The binder covers a mostly helical patch on a carrier domain-containing protein from Methylobacterium variabile. Methionine, isoleucine and valine side chains give the patch a nonpolar center, bordered by serine, threonines, acidic residues and short loops.

Target sequence: MTEDAVLAELGPLFEEIFGEPIALSPGLTAEDVEGWDSTRMIEIIVAVEAHFRITLTTREVDGLRSVGDLAAVIVRRSAGRLTGG

The binder is a nanobody, numbered here sequentially along its chain rather than by an antibody convention.

Starting sequence: QVQLQESGGGLVQPGGSLRLSCAASGRFLFIYVMGWFRQAPGKGREFVASIDAKRGSIDYTDSVKGRFTISRDNAKNTMYLQMNNLKPEDTATYYCARGKDFDVGTGEEDYDHWGQGTQVTVSS

All structures and outcomes here are computed predictions, and no binding has been measured.

In the starting model, the binder's CDR1 lays F28 and I31 against the region around target M41, while CDR2 pairs K54 with target E49. From CDR3, R98 pairs with target D62 and F102 rests beside target T58. Each variant is compared with the parent sequence, the best design up to that point.

## Variant 1: K54Y

In the case of K54Y, predicted binding suffers. In the parent sequence, K54 of CDR2 lies against target V46 and forms a salt bridge with target E49. The variant cannot be placed reliably on the target. Tyrosine removes the charge and replaces a flexible chain with a rigid ring, which may fit this helix poorly. K54 stays.

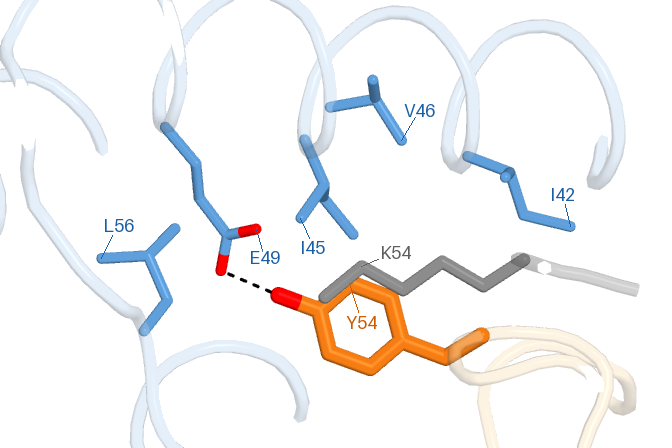
K54Y, with the old side chain gray, the new one orange, and target residues including V46 and E49 blue. In every panel, a dashed line is a polar contact in that particular model; some don't hold up in repeat predictions, and the text doesn't count them.

## Variant 2: D101Q

The binder is changed by D101Q, with no net effect on predicted binding. D101 in CDR3 only grazes target T57 and T58, and glutamine likewise brushes T58. The negative charge appears to matter little at so marginal a contact, and the substitution is not carried forward.

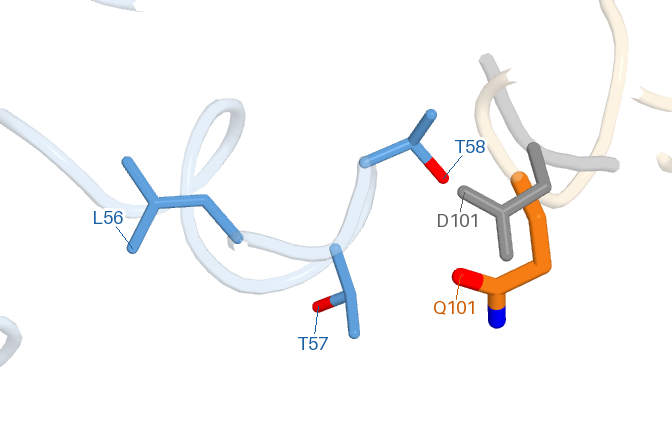
D101Q beside target L56, T57 and T58.

## Variant 3: I31S

With I31S, modelled binding weakens. I31 in CDR1 sits against target S38, M41 and I42, whereas the serine variant has no dependable binding geometry. A small polar side chain probably covers this nonpolar surface too poorly. The parent sequence stands.

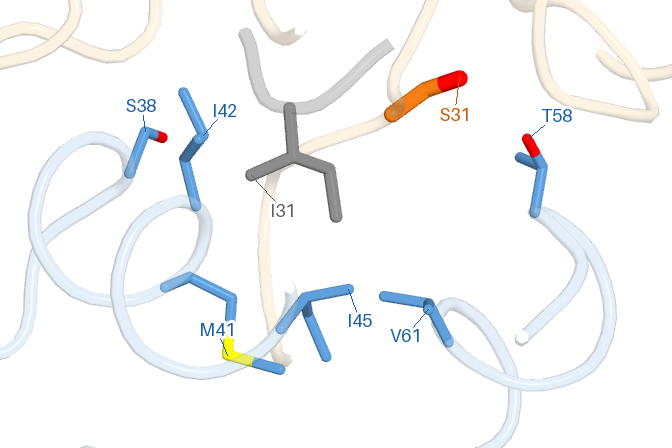
I31S facing target S38, M41 and I42.

## Variant 4: F28H+Y32F

As for F28H+Y32F, predicted binding declines. In CDR1, F28 spreads over target A30, W36, D37, S38 and M41, while Y32 touches target T58 and hydrogen-bonds to D62. The new contacts are uncertain. Histidine makes the first ring more polar and phenylalanine removes the hydroxyl from the second, so either could be responsible. Neither is kept.

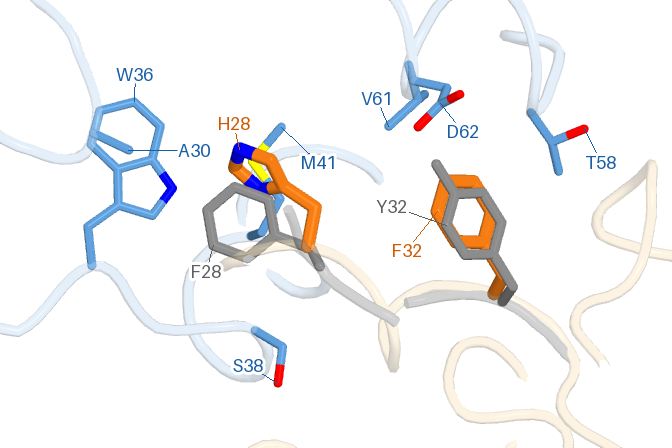
F28H+Y32F among target A30, W36, M41, T58 and D62.

## Variant 5: Y32F+F102L

The binder receives Y32F+F102L, and the expected result is impaired binding. Binder Y32 again loses the hydroxyl that reaches target D62, and leucine replaces the CDR3 ring that covers target T57, T58 and V61. No trustworthy arrangement emerges, and the two effects cannot be separated. The pair is dropped.

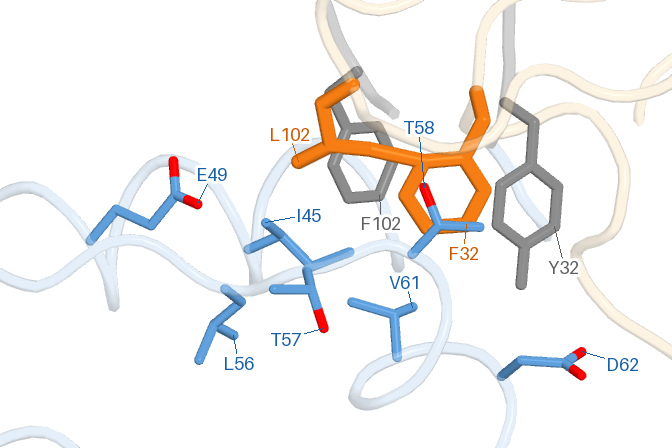
Y32F+F102L near target T57, T58, V61 and D62.

## Variant 6: I31R

With I31R, computed binding weakens. Isoleucine's contacts with target S38, M41 and I42 give way to an unresolved interface. Although the target is acidic overall, this spot is largely nonpolar and probably accommodates a long, charged side chain badly. The parent sequence is unchanged.

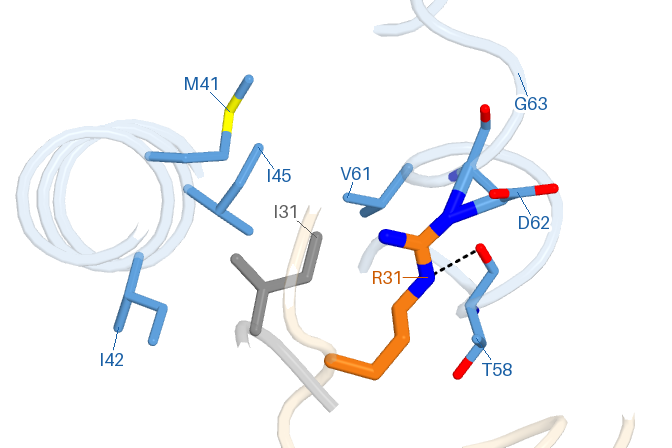
I31R with target M41, I42, I45 and D62.

## Variant 7: F30L+I31F

On F30L+I31F, the prediction is that binding suffers. Binder F30 only skims target I42, while its CDR1 neighbor I31 sits directly against that helix. A ring at position 31 may crowd the surface, but the variant's placement is uncertain and F30L may also contribute. Both are set aside.

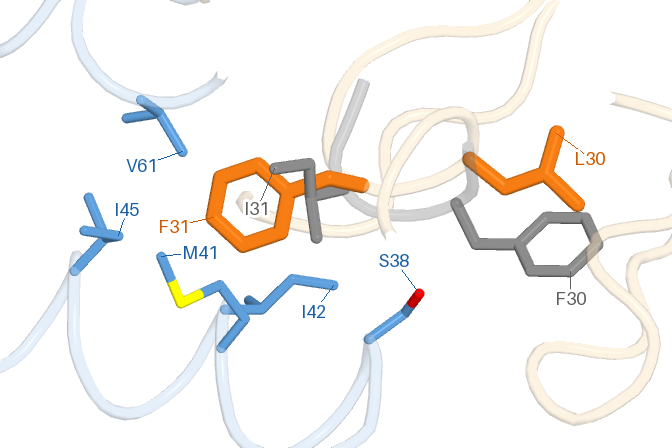
F30L+I31F beside target S38, M41 and I42.

## Variant 8: F102W

The binder is changed by F102W, and predicted binding is enhanced. Phenylalanine lies against target T57, T58 and V61. Tryptophan keeps the T58 contact and adds a hydrogen bond to the backbone of target L56. Its indole offers both a broad face and an NH donor, which plausibly suits a loop with an available carbonyl. F102W enters the parent sequence.

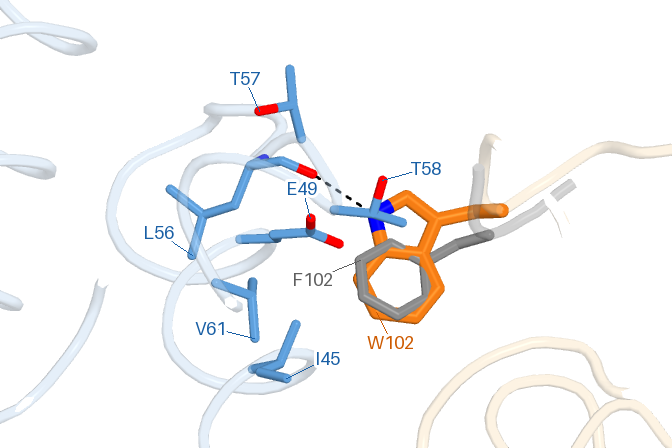
F102W alongside target L56, T57, T58 and V61.

## Variant 9: A53L+D101S

With A53L+D101S, binding is expected to weaken. A53 in CDR2 lightly touches target I42, as binder D101 does target T58, and the variant has no well-defined position on the target. Leucine may be too bulky, or serine may alter the CDR3 loop, but such slight contacts do not settle the cause. Neither is retained.

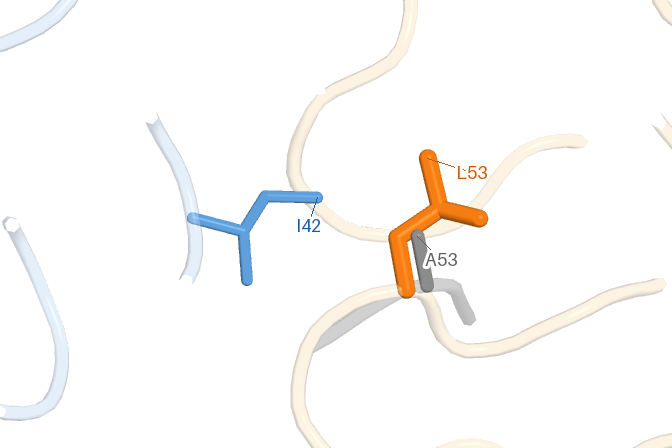
A53L next to target I42.

## Variant 10: D101E+W102L

In the case of D101E+W102L, predicted binding suffers badly. Glutamate preserves the charge of a binder residue that scarcely reaches target T58. Leucine removes the ring that rests on T58 and donates a hydrogen bond to target L56. That loss seems the likelier cause, although the substitutions come together and the new interface is unresolved. The pair is discarded.

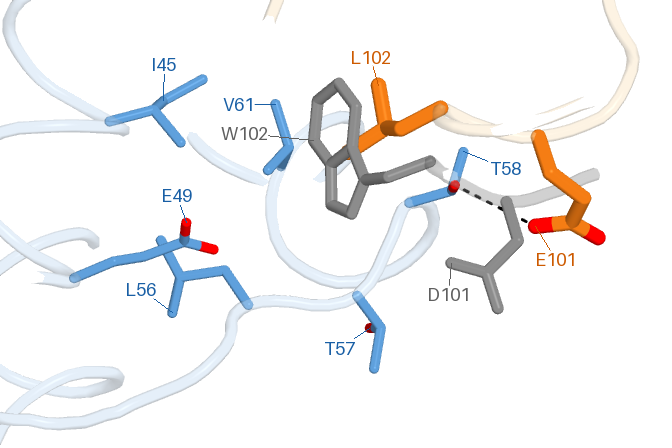
D101E+W102L near target L56, T57 and T58.

## Variant 11: R27K

The binder takes R27K, and computed binding is about the same. R27 in CDR1 leans on target A30 and hydrogen-bonds to the backbone of target W36. Lysine gives up the A30 contact but keeps the W36 bond, and its own backbone bonds to target S38. Either long, positively charged donor seems to serve. The parent sequence keeps R27.

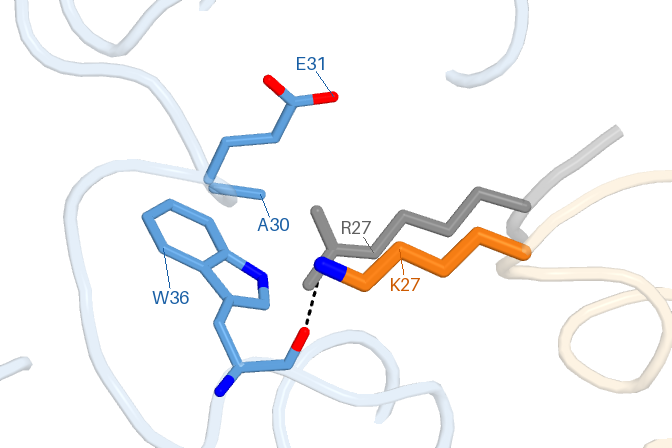
R27K beside target A30, E31 and W36.

## Variant 12: W102M

With W102M, modelled binding weakens sharply. Methionine is nonpolar, but it cannot donate tryptophan's hydrogen bond to target L56 or present a flat face to target T58. No reliable complex results, which suggests that hydrophobicity alone is insufficient at this CDR3 position. W102 stays.

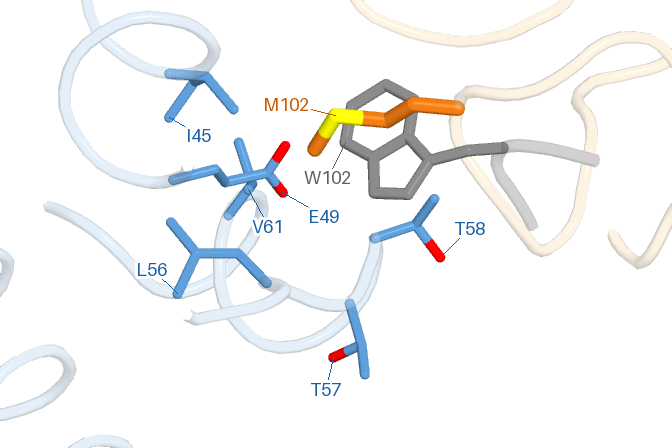
W102M facing target L56, T58 and V61.

## Variant 13: I31V+D101I

As for I31V+D101I, predicted binding improves greatly. Valine, one carbon smaller than isoleucine, still meets target S38 and M41 but leaves I42. Binder I101, like the aspartate before it, only brushes target T58.

Other contacts shift as well. The backbone of binder F30 gains a hydrogen bond to target S38, which binder F28 no longer touches. Binder Y32 trades packing against target V61 for D62, and binder W102 reaches V61. The smaller valine may let CDR1 settle differently, or isoleucine may favor a useful CDR3 shape. Neither substitution can be credited alone, and both join the parent sequence.

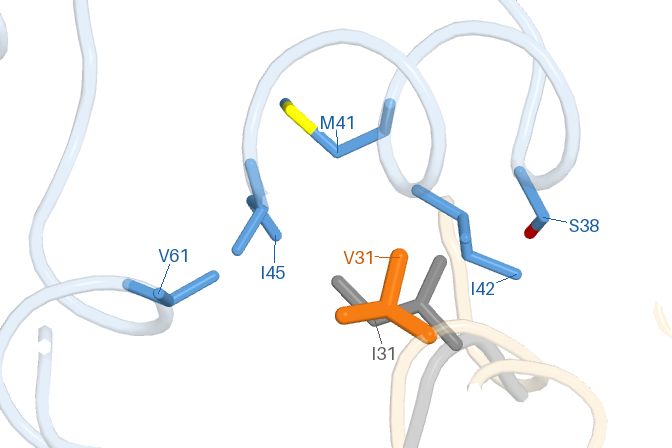
I31V among target S38, M41, I42 and I45.

## Variant 14: R27S

The binder is changed by R27S, and a large impairment of binding is predicted. Serine makes no lasting contact with the target, giving up arginine's hold on target A30 and the W36 backbone. Binder L29 gains a backbone hydrogen bond to target S38, and binder V31 reaches target I42 and I45. In CDR3, however, K100 loses its backbone bond to target T58, and W102 its packing against T57 and T58. A long side chain at position 27 may therefore help seat the whole binder. R27 stays.

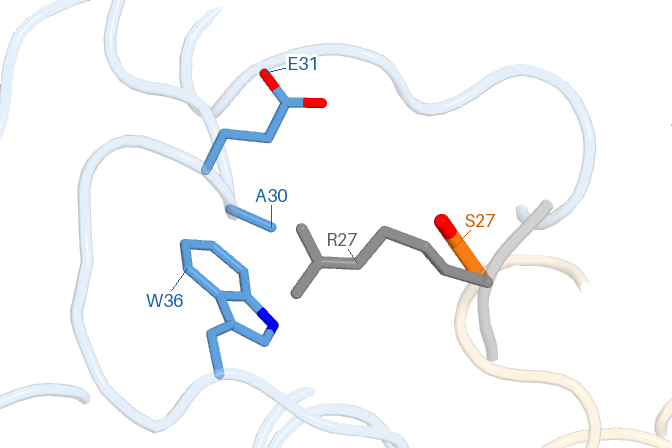
R27S near target A30, E31 and W36.

## Variant 15: R27E+F30S

With R27E+F30S, computed binding weakens severely. Glutamate cannot replace arginine as a donor to the target W36 backbone, and it brings negative charge near target E31. Binder F30 bonds to target S38 through its backbone, which serine could in principle still do. The variant's contacts are uncertain, as is each substitution's share in the loss. Neither is kept.

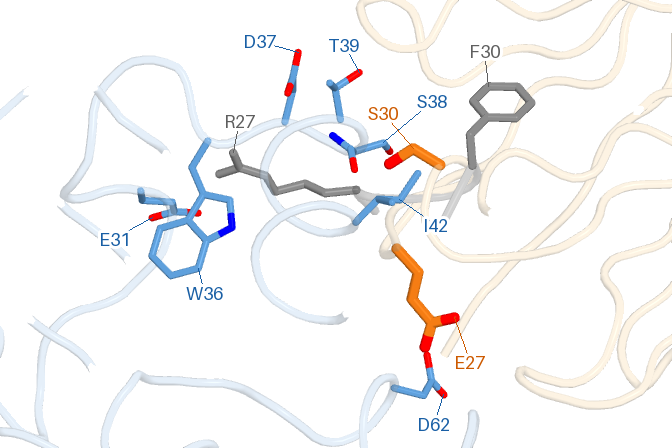
R27E+F30S laid onto the earlier design's pose, with target E31, W36, D37 and S38.

## Variant 16: F30D

On F30D, the prediction is that binding suffers greatly. The parent's contact is a backbone hydrogen bond to target S38, so it does not explain why the side chain matters, and the variant cannot be positioned with confidence. The ring may support the shape of CDR1, or aspartate may be repelled by target D37. F30 stays.

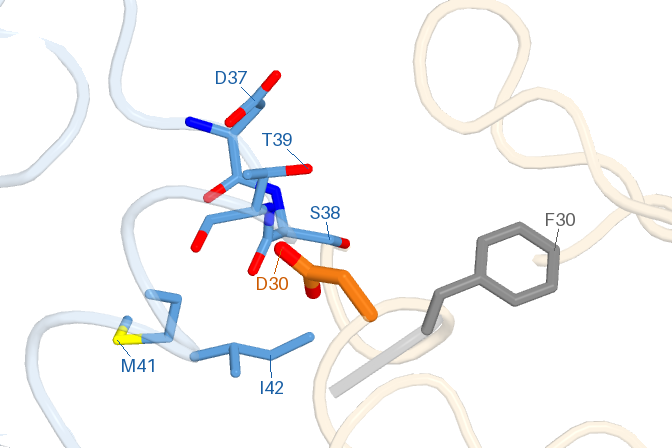
F30D laid onto the earlier design's pose, beside target D37, S38 and I42.

## Variant 17: F30L+V31A

The binder receives F30L+V31A, and predicted binding is heavily impaired. In the parent, F30 bonds to target S38 and V31 rests against target S38 and M41, but the variant finds no convincing fit. Alanine may leave a gap and leucine may reshape CDR1, though the effects are not separated. The parent sequence stands.

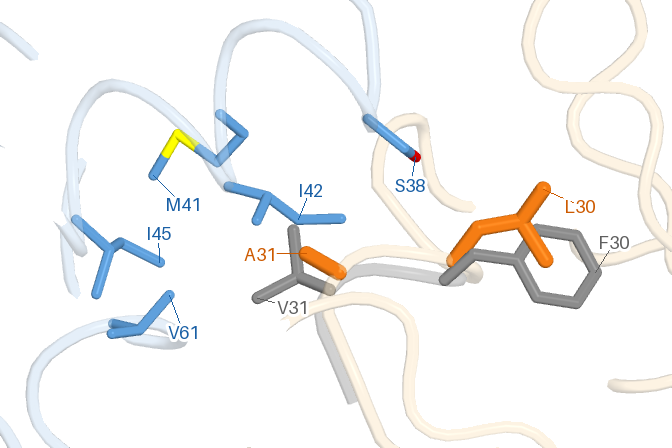
F30L+V31A facing target S38, M41 and I42.

## Variant 18: K54M

With K54M, modelled binding improves. In the parent sequence, K54 touches target I42 and pairs with target E49. Methionine gives up the salt bridge and lies against both I42 and I45. An exposed ion pair often yields little net energy, so a flexible nonpolar chain may be the better match. This suggests that tyrosine's difficulty lies more in shape than in lost charge, although its parent sequence differs. K54M is kept.

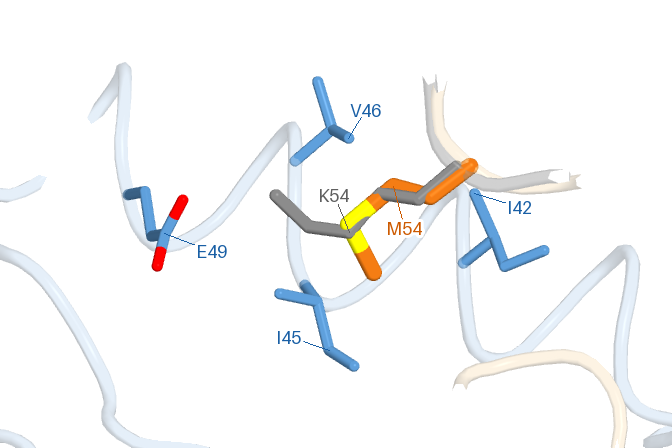
K54M alongside target I42, I45, V46 and E49.

## The resulting design

The best design overall carries I31V+K54M+D101I+F102W. It is predicted to bind far better than the starting sequence, and its interface is modelled with confidence.

Final sequence: QVQLQESGGGLVQPGGSLRLSCAASGRFLFVYVMGWFRQAPGKGREFVASIDAMRGSIDYTDSVKGRFTISRDNAKNTMYLQMNNLKPEDTATYYCARGKIWDVGTGEEDYDHWGQGTQVTVSS

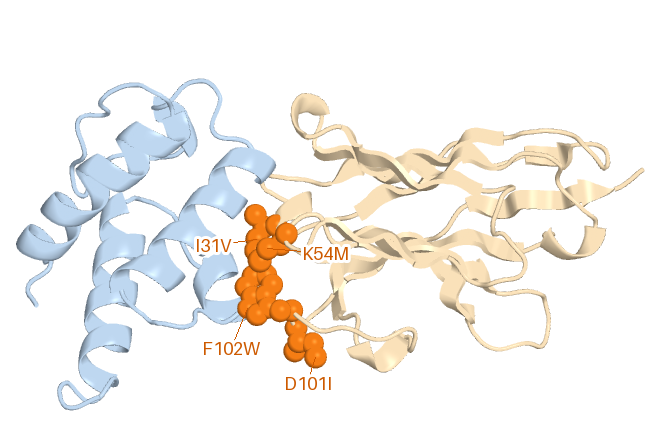
The whole final complex, with the target pale blue, the binder pale orange and the side chains that differ from the start as orange spheres.

## What the target wants from a binder

Over the nonpolar center formed by target M41, I42 and I45, the predictions favor nonpolar side chains of modest bulk: valine at binder position 31 and methionine at 54. The evidence for valine is shared with isoleucine at 101, which makes little contact itself.

At the edges, they favor donors that reach the target's loop backbone. Binder position 102 does best with tryptophan, which bonds to target L56 while covering T57, T58 and V61. Position 27 takes arginine or lysine to reach target W36.

Several retained residues complete the modelled interface. Binder F28 covers target A30, W36, D37 and M41, and binder Y32 and R98 engage target D62. The backbones of binder L29 and F30 bond to target S38, that of binder K100 bonds to target T58, and framework N74 bonds to target T39. Of these, only F30 is varied alone, and phenylalanine is strongly preferred to aspartate there.

The predictions also advise against serine at binder position 27, serine or arginine at 31, tyrosine at 54, and removing the aromatic ring at 102. Despite the target's acidity, they favor positive charge only at the polar rim, with close nonpolar fit in the middle.